The target was a bacterial DUF3237 domain-containing protein.

Target sequence: MLEPADFVDVVDHPYFPLAVGSRWVYEGEDDGEVERVEVVVTGRRREILGISATVVRDTVYVDGELAEDTFDWFAQDRDGNVWYLGEDTREFENGVAVSAAGAWEAGIDGAKPGIVMLAEPASGDAYRQELYEGEAEDMARVVDVAAERTVPTGTYQDVLVTEDWNPLDPDVFEEKWYAAGVGLIGERKLTGGKGRVELIEFTAGG

Starting nanobody (both chains numbered sequentially): DVQLQASGGGSVQAGGSLRLSCVASQNLRYFKSLGWYRQVPGSQRERVALITRSGTSYAGSVEGRFTISRDNAKNSIYLQMNNLKPEDSAVYYCRAYRRHAYWGQGTQVTVSS

The two are predicted to dock like this:
């Protein structure tokens, strides 16, 4: 059981930095559709299981139209692990909300906290990112900690690479790339379709 | 919220036929792909048939025997299963995908030799 005293008020992990006001913009394609993703660390806090979580807004546009608007909740423990405490999400079609699928909150309906970033990730480490049995069971494995990747914002060294999958869905299998001081710089689908998005803009907050 | 309801499973002798149905609570045109998957206890869930913008595709083990189809007016997808074999016995799941996967409850298909 997580204790509030085991958490700090900031998320400053080098591979998952969430200083208030930080902003990322990603662009790419997902199965022939142009995708733009904007992520902003808000100044808002949300209390979950007594833990003060950082609220991050993630907005997805497909071919220029709003497709998804999500608020994610993260907190860092004293050991440096970044925990994923839930999300409030809405999917849209033609400006109308059509789904809240994927929403969950730790401590509600049996959902439990997951890990989004290990304190000291090493090749071969595996972890649950979401633990809401039968609903959200996303997993990740660290496959490289010293990769090189080039995206529109530059060429990065010592890139952390994960493979992400869902035990309940054979068509969910992705590769994600994280750079120190920045966070996520890109991702691509490995099965279940064609999709790749890459960081085109980053502004550090603080 | 998006919901899928699968039905049509049952027991049948080898060589027989079954038709599975899956009704969505959302217009099927919303989704990028629609499919049928199956799972035998102790194994991972596997793709059986898929509809995408590119057309339909099938697992090699069912090609020529199974047909996936859709009826947009009824928000339904179907799996017609002909010439069933004992190795087709499994729990069958429908899946609809756009940005997230939505799954129906499983429906059991049992084929006796």
């Amino acid at each position: 059981m997580l204790e509030p005293a085991d958490f700090v008020d900031v998320v400053d992990h080098p591979y998952f930095p969430l200083a208030v006001g930080s902003r990322w913009v990603y662009e790419g394609e997902d199965d022939g559709e142009v995708e733009r993703v904007e992520v902003v660390v808000t100044g808002r806090r949300r209390e979950i299981l007594g833990i003060s979580a950082t609220v991050v807004r993630d907005t997805v546009y497909v071919d220029g139209e709003l497709a998804e608007d999500t608020f994610d909740w993260f907190a860092q423990d004293r050991d440096g692990n970044v925990w994923y405490l839930g999300e409030d999400t809405r999917e849209f079609e033609n400006g109308v909300a059509v789904s809240a699928a994927g929403a969950w909150e730790a401590g509600i309906d049996g959902a439990k906290p997951g890990i989004v970033m290990l304190a000291e990730p090493a090749s071969g480490d595996a972890y649950r990112q979401e633990l809401y049995e039968g609903e959200a069971e996303d997993m990740a494995r660290v496959v490289d900690v010293a990769a090189e990747r080039t995206v529109p914002t530059g060429t990065y060294q010592d890139v952390l690479v994960t493979e992400d999958w869902n035990p309940l869905d054979p068509d969910v299998f992705e590769e994600k790339w994280y750079a120190a001081g920045v966070g996520l710089i890109g991702e691509r689908k490995l099965t279940g379709g064609k999709g790749r998005v890459e960081l085109i803009e980053f502004t550090a907050g603080g | 919220d998006v919901q899928l309801q699968a039905s049509g499973g049952g027991s049948v002798q080898a060589g027989g036929s079954l038709r599975l149905s899956c009704v969505a609570s959302q217009n099927l045109r919303y989704f990028k792909s629609l499919g049928w998957y199956r799972q035998v206890p102790g194994s991972q869930r596997e793709r059986v048939a898929l509809i995408t913008r590119s057309g339909t595709s099938y697992a090699g083990s069912v090609e020529g025997r199974f047909t996936i189809s859709r009826d947009n007016a009824k928000n339904s997808i179907y799996l017609q299963m002909n010439n069933l074999k004992p190795e087709d016995s499994a729990v069958y799941y429908c899946r609809a995908y756009r940005r997230h996967a939505y799954w129906g409850q499983g429906t059991q298909v049992t084929v006796s030799s």

All structures and binding effects described here were inferred by computation, not observed in experiments.

The first variant carried p.Tyr97Gly in the binder's CDR3, and its predicted binding moved sharply downward. Tyr97 had donated or accepted a hydrogen bond with target Lys189, and with glycine the complex could not be modelled reliably. Glycine removes the side chain and frees the backbone, so the loop may have lost support as well as a contact.

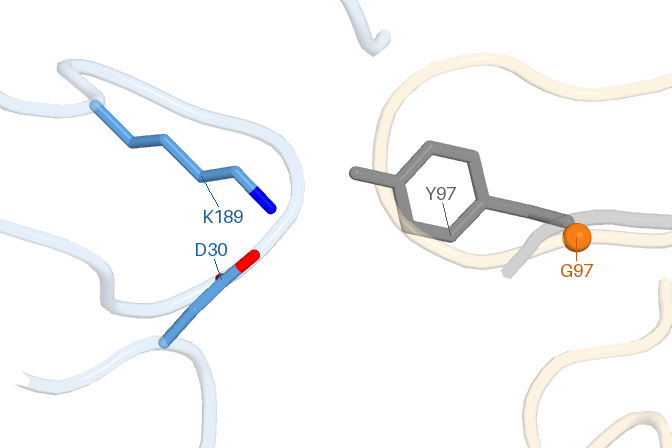
The p.Tyr97Gly variant overlaid on the earlier pose near target Asp30 and Lys189, with the old side chain gray, the new residue orange and target residues blue. Each close-up shows one of several predicted models, with close polar atoms joined by dashes; the text counts only contacts that most of the models share.

Between the current lead and a variant combining p.Tyr30Ser, p.Arg95Asp and p.Tyr102Trp, the far better predicted binder was the lead. No dependable pose emerged. Tyr30 in CDR1 and Tyr102 in CDR3 had both hydrogen-bonded to target Glu91, while Arg95 in CDR3 had formed salt bridges with target Asp169 and Asp171. An aspartate facing those acids was plausibly repelled, although its share of the loss could not be separated.

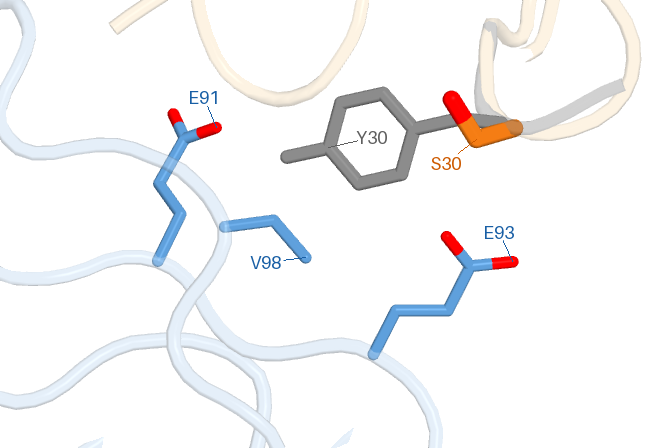
The p.Tyr30Ser mutation overlaid on the earlier pose, beside target Glu91, Glu93 and Val98.

On its own, p.Arg95Asn was expected to weaken binding greatly, and it left the pose uncertain. Asparagine is polar but short and uncharged, so it probably could not replace arginine's pairing with target Asp169 and Asp171.

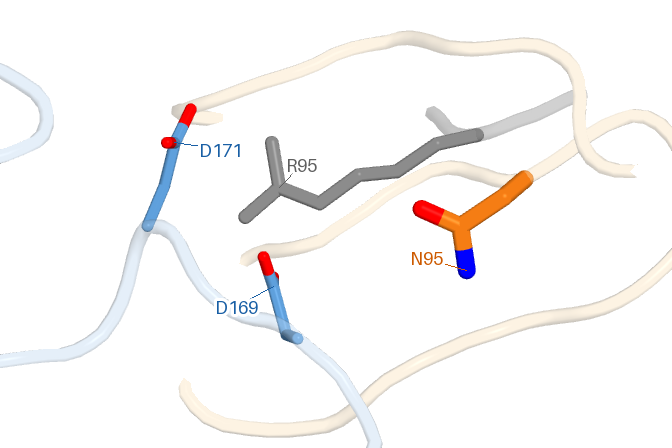
The p.Arg95Asn mutation with target Asp169 and Asp171.

Following p.Arg53Ile in CDR2, with p.Arg98Ile and p.Tyr102Ile in CDR3, the complex showed essentially unchanged predicted binding, and the lead was kept. Arg53 had only grazed target Glu33, and Ile53 made no lasting contact. Position 98 exchanged a salt bridge with target Glu33 for packing against target Val98. Ile102 still rested on target Ala101 but could not hydrogen-bond to target Glu91 or Ser99. New nonpolar contacts may have offset the polar losses.

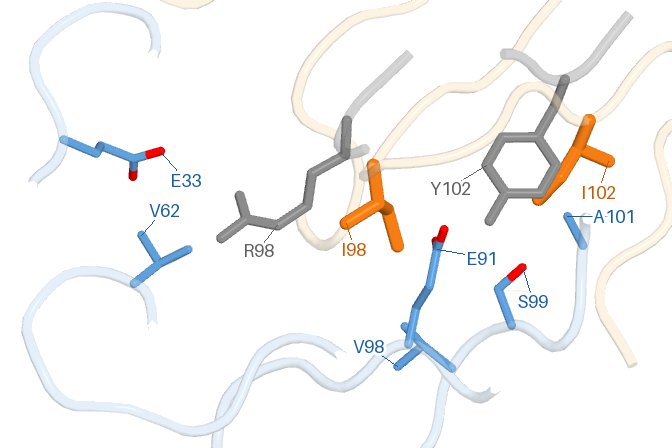
The p.Tyr102Ile and p.Arg98Ile mutations among target Glu33, Glu91, Val98, Ser99 and Ala101.

For p.Tyr102Arg alone, predicted binding moved upward, and this variant became the current lead. Like tyrosine, arginine hydrogen-bonded to target Ser99 and lay against target Ala101, but it turned the hydrogen bond with target Glu91 into a salt bridge. A long, cationic side chain apparently suited this acidic patch, adding charge complementarity while preserving the packing.

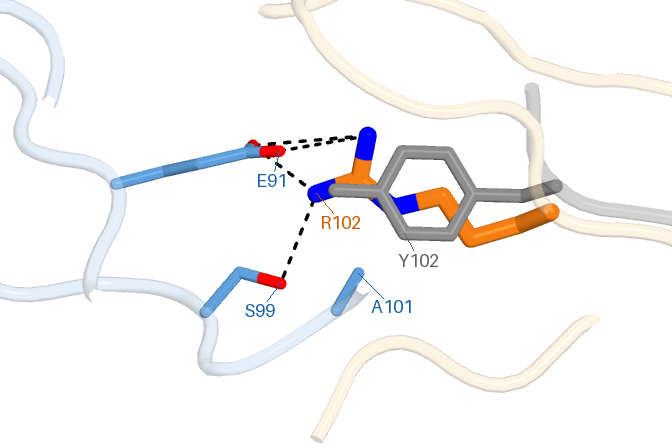
The p.Tyr102Arg mutation with target Glu91, Ser99 and Ala101.

Compared with the p.Tyr97Arg variant, the new lead was predicted to bind better. Tyr97 had by now only brushed target Lys189, and arginine placed a positive charge near that lysine. Binder Arg95 also lost its salt bridge to target Asp171. Local repulsion was a likely cause, even on a largely acidic target.

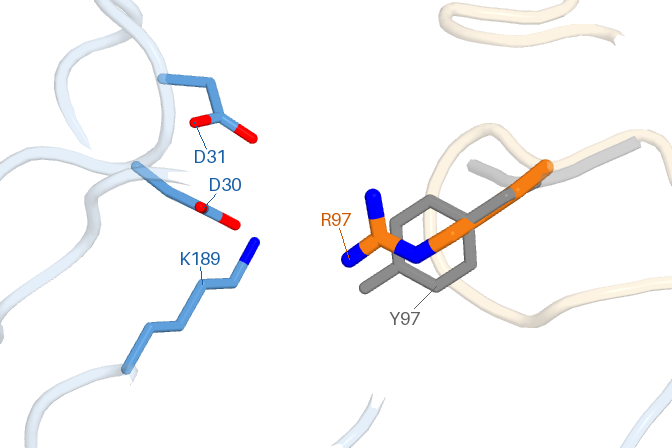
The p.Tyr97Arg mutation near target Asp30, Asp31 and Lys189.

The CDR3 mutation p.His100Tyr was expected to weaken binding. Histidine had hydrogen-bonded to target Glu68 and nestled against target Glu91, Ala101 and Gly102. Tyrosine gained a hydrogen bond to the backbone of target Ala101 but lost Glu68 and Gly102, suggesting that the larger ring fitted less well.

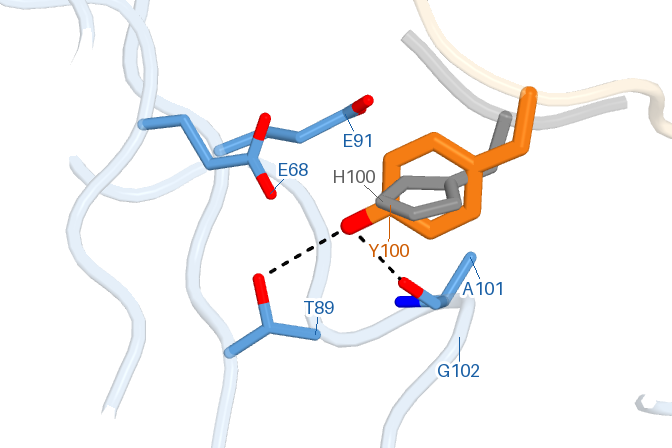
The p.His100Tyr mutation with target Glu68, Glu91, Ala101 and Gly102.

After p.Tyr30Arg, p.Lys32Phe and p.Arg95Tyr were introduced together, modelled binding was severely impaired and no credible pose remained. Lys32 in CDR1 had formed salt bridges with target Asp30 and Glu33. The variant thus removed cations from separate acidic patches while also replacing the ring at position 30, and any of these changes could have contributed.

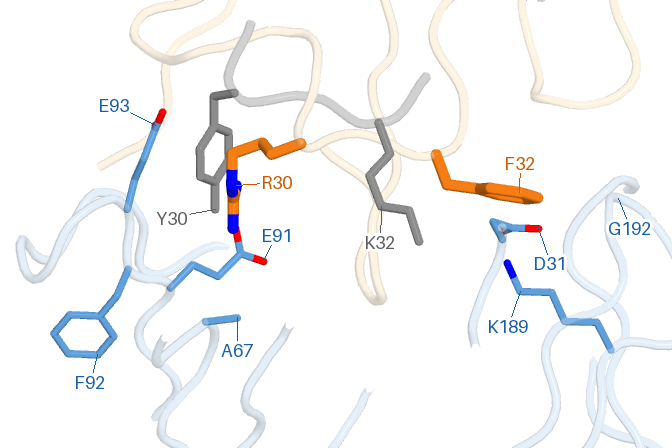
The p.Tyr30Arg and p.Lys32Phe mutations near target Asp31, Glu91, Glu93 and Lys189.

With p.Tyr30Phe, p.Lys32Asp and p.Arg99Gln, the predicted direction of binding was downward. Phe30 still packed against target Glu93 and Val98 but lacked the hydroxyl that had bonded to target Glu91. Asp32 faced target Glu33 with a like charge. In CDR3, Gln99 still touched target Glu68 but gave up arginine's salt bridges to it and to target Glu35. Each mutation sacrificed polar interactions, so none could be singled out.

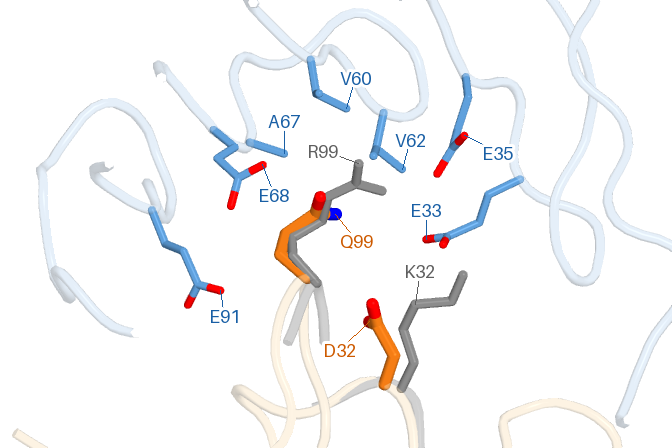
The p.Arg99Gln and p.Lys32Asp mutations near target Glu33, Glu35, Val60 and Glu68.

Of the current lead and the p.Tyr30Gln variant, the stronger predicted binder was the lead. Tyrosine had hydrogen-bonded to target Glu91 and packed against target Glu91, Glu93 and Val98, whereas glutamine only skimmed the last two. A flexible amide seemed a poor substitute for a broad ring with a polar tip.

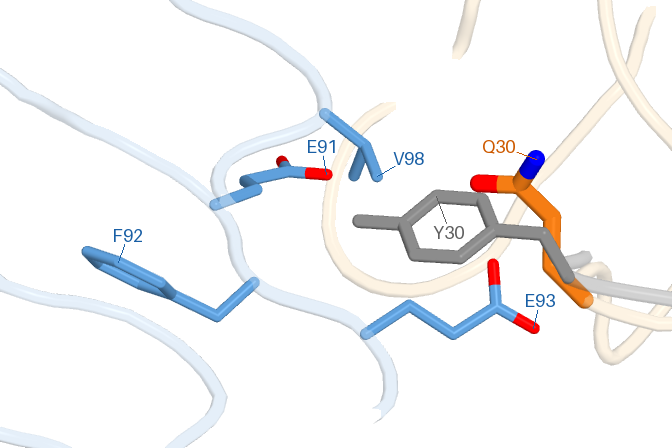
The p.Tyr30Gln mutation with target Glu91, Glu93 and Val98.

The combination of p.Tyr30Leu, p.Arg98Met and p.Ala101Thr was expected to reduce binding. Leu30 retained packing on target Glu93 and Val98 but lost target Glu91. In CDR3, where the old residues had made only light contact, Met98 packed against target Glu91 and Val98, and Thr101 hydrogen-bonded to target Asp169. These gains may have been outweighed by the loss of tyrosine's hydrogen bond and of the salt bridge from binder Arg95 to target Asp171.

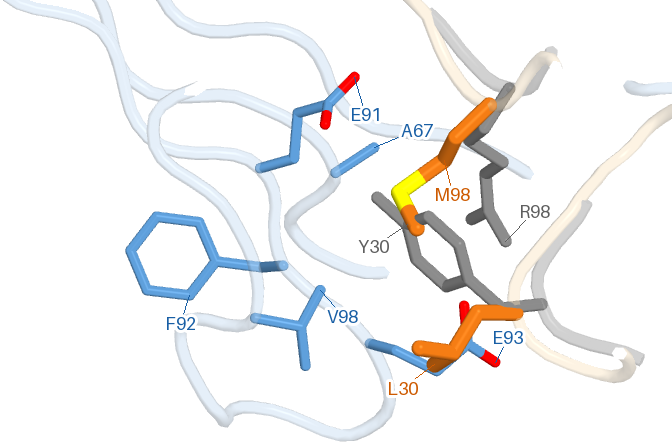
The p.Tyr30Leu and p.Arg98Met mutations near target Glu91, Phe92, Glu93 and Val98.

Following p.Arg95Met, the complex showed greatly impaired predicted binding and had no trustworthy pose. Methionine offers much of arginine's length without its charge, which suggested that filling the space beside target Asp169 and Asp171 was not enough.

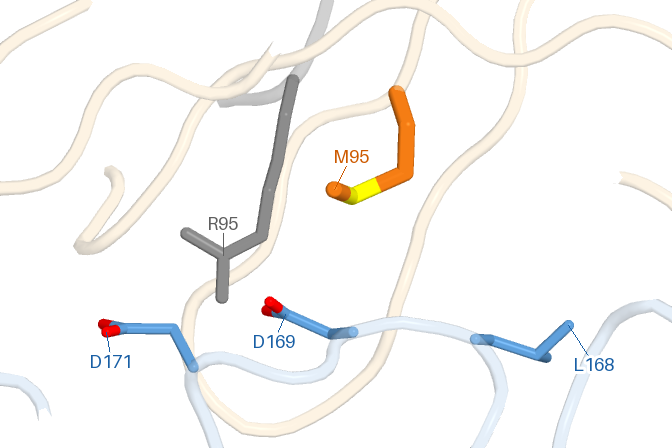
The p.Arg95Met mutation with target Leu168, Asp169 and Asp171.

For p.Arg98Ala, predicted binding declined. Arg98 had only lightly touched target Ala67, Glu91 and Phe92, and alanine kept a faint contact with Glu91, so direct interactions explained little. Binder His100, however, lost its hydrogen bond to target Glu68 and gained one to target Glu91, hinting that a large side chain at position 98 helped position the loop.

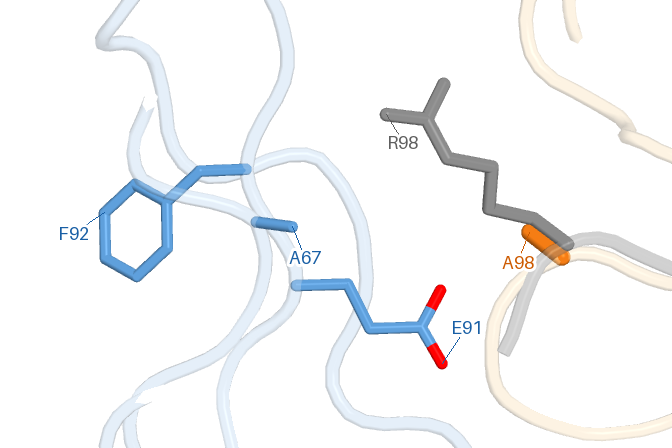
The p.Arg98Ala mutation with target Ala67, Glu91 and Phe92.

When p.Arg95Asn was revisited in the lead carrying Arg102, the lead was by far the better predicted binder. The pose again became uncertain. The extra cation at position 102 apparently could not compensate for losing the salt bridges to target Asp169 and Asp171.

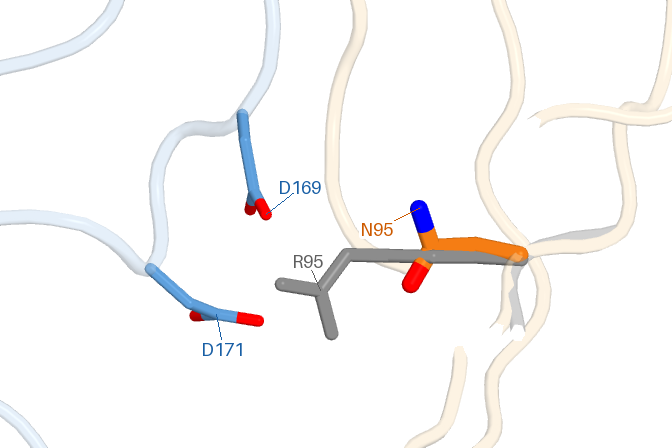
The p.Arg95Asn mutation in the Arg102 background, beside target Asp169 and Asp171.

Together, p.Lys32Arg, p.Arg95Lys and p.Ala101Pro were expected to improve binding, and all three passed into the new lead. Arg32 kept the salt bridges to target Asp30 and Glu33 and also reached target Asp31. Lys95 preserved the pairing with target Asp169 and Asp171, supporting the view that charge mattered most there. Pro101, like alanine, scarcely met target Asp169, but may have stiffened CDR3. The gain could not be assigned to any one mutation.

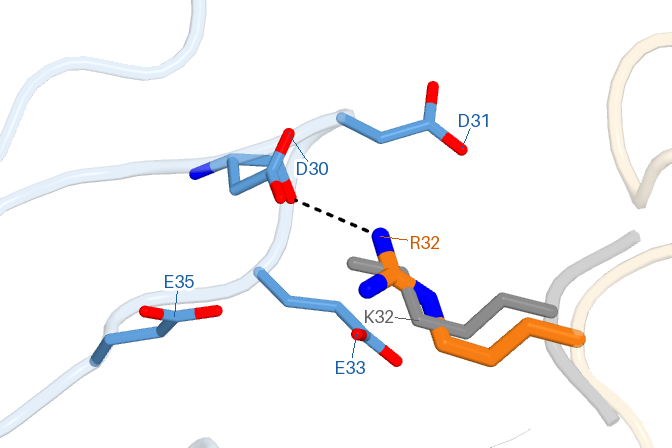
The p.Lys32Arg mutation with target Asp30, Asp31, Glu33 and Glu35.

After p.His100Tyr was introduced into this lead, modelled binding was greatly impaired. This time tyrosine kept the hydrogen bond to target Glu68 and added one to target Thr89. However, the backbone hydrogen bond from position 100 to target Glu91 disappeared, as did the packing of binder Arg102 on target Ala101. The bulkier ring may again have disturbed the fit, although the contacts did not account for so large a drop.

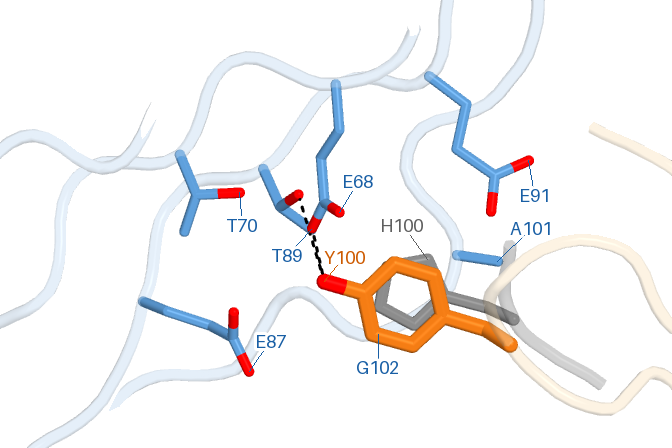
The p.His100Tyr mutation among target Glu68, Thr89, Glu91, Ala101 and Gly102.

With p.Arg32Asn and the reversions p.Lys95Arg and p.Arg102Tyr, predicted binding fell steeply. The pose shifted, and Asn32 retained only a hydrogen bond to target Glu33. Arg95 paired with target Asp169 but not Asp171, and Tyr102 reduced the salt bridge with target Glu91 to a hydrogen bond. The combined loss of charge pairing was a plausible explanation.

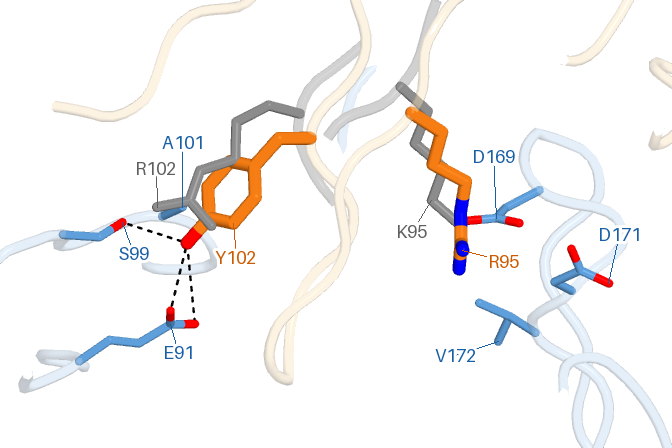
The p.Arg102Tyr and p.Lys95Arg mutations with target Glu91, Ser99, Ala101, Asp169 and Asp171.

Of the current lead and the p.Tyr97Glu variant, the better predicted binder was the variant, which became the lead. Tyr97 had no longer held a persistent target contact. Glutamate lay in the vicinity of the like-charged target Asp169 and Asp171, and binder Arg32 lost target Asp30 and Asp31, while the backbone of binder Arg99 gained a hydrogen bond to target Glu91. These contacts did not readily explain the improvement. An effect on loop conformation was possible, and would be compatible with the poorer results for glycine and arginine.

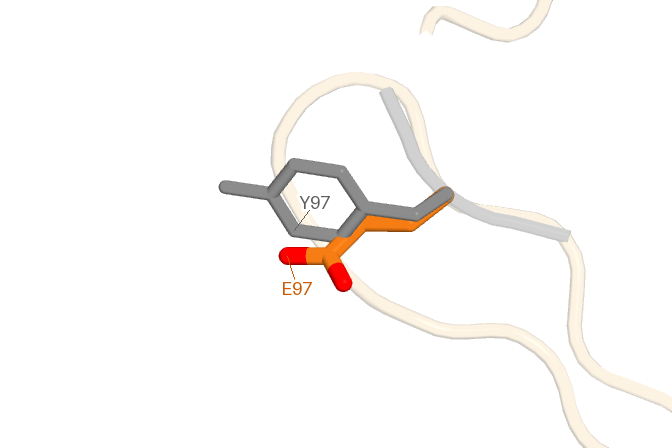
The p.Tyr97Glu mutation, with no target residue close enough to be drawn.

This last lead was the best design overall. It carried p.Lys32Arg, p.Arg95Lys, p.Tyr97Glu, p.Ala101Pro and p.Tyr102Arg, had a confidently modelled interface, and was predicted to bind far better than the starting nanobody.

Final sequence: DVQLQASGGGSVQAGGSLRLSCVASQNLRYFRSLGWYRQVPGSQRERVALITRSGTSYAGSVEGRFTISRDNAKNSIYLQMNNLKPEDSAVYYCKAERRHPRWGQGTQVTVSS

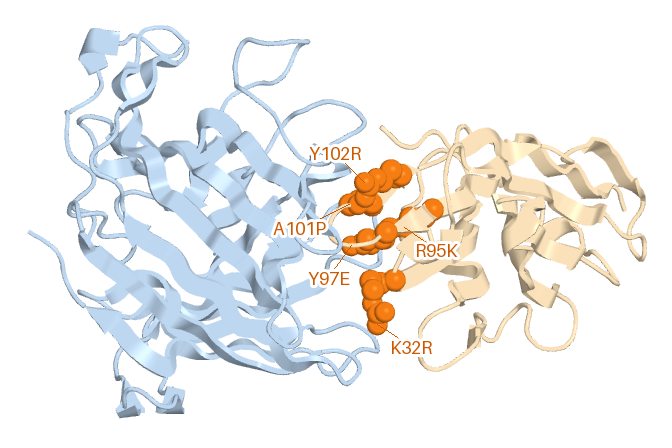
The final complex, with the target pale blue, the binder pale orange and side chains that differ from the start shown as orange spheres.

Overall, the predictions favored a binder that met this target's acidic patches with well-placed cations. The clearest requirement was lysine or arginine at binder position 95, facing target Asp169 and Asp171. Around target Glu91, they favored arginine at binder position 102, tyrosine at 30 and the compact histidine at 100. Cations at binder positions 32 and 99, paired with target Glu33 and with Glu35 and Glu68 respectively, also appeared useful, although they were changed only in combinations. Framework Tyr37 and Arg47, never mutated, completed the contact around target Pro170 and Asp171.

The predictions disfavored neutral or acidic residues at binder position 95, tyrosine at 100, alanine at 98 and loss of the tyrosine at 30. Positive charge was not welcome everywhere: at position 97, glutamate was favored, while arginine and glycine were best avoided.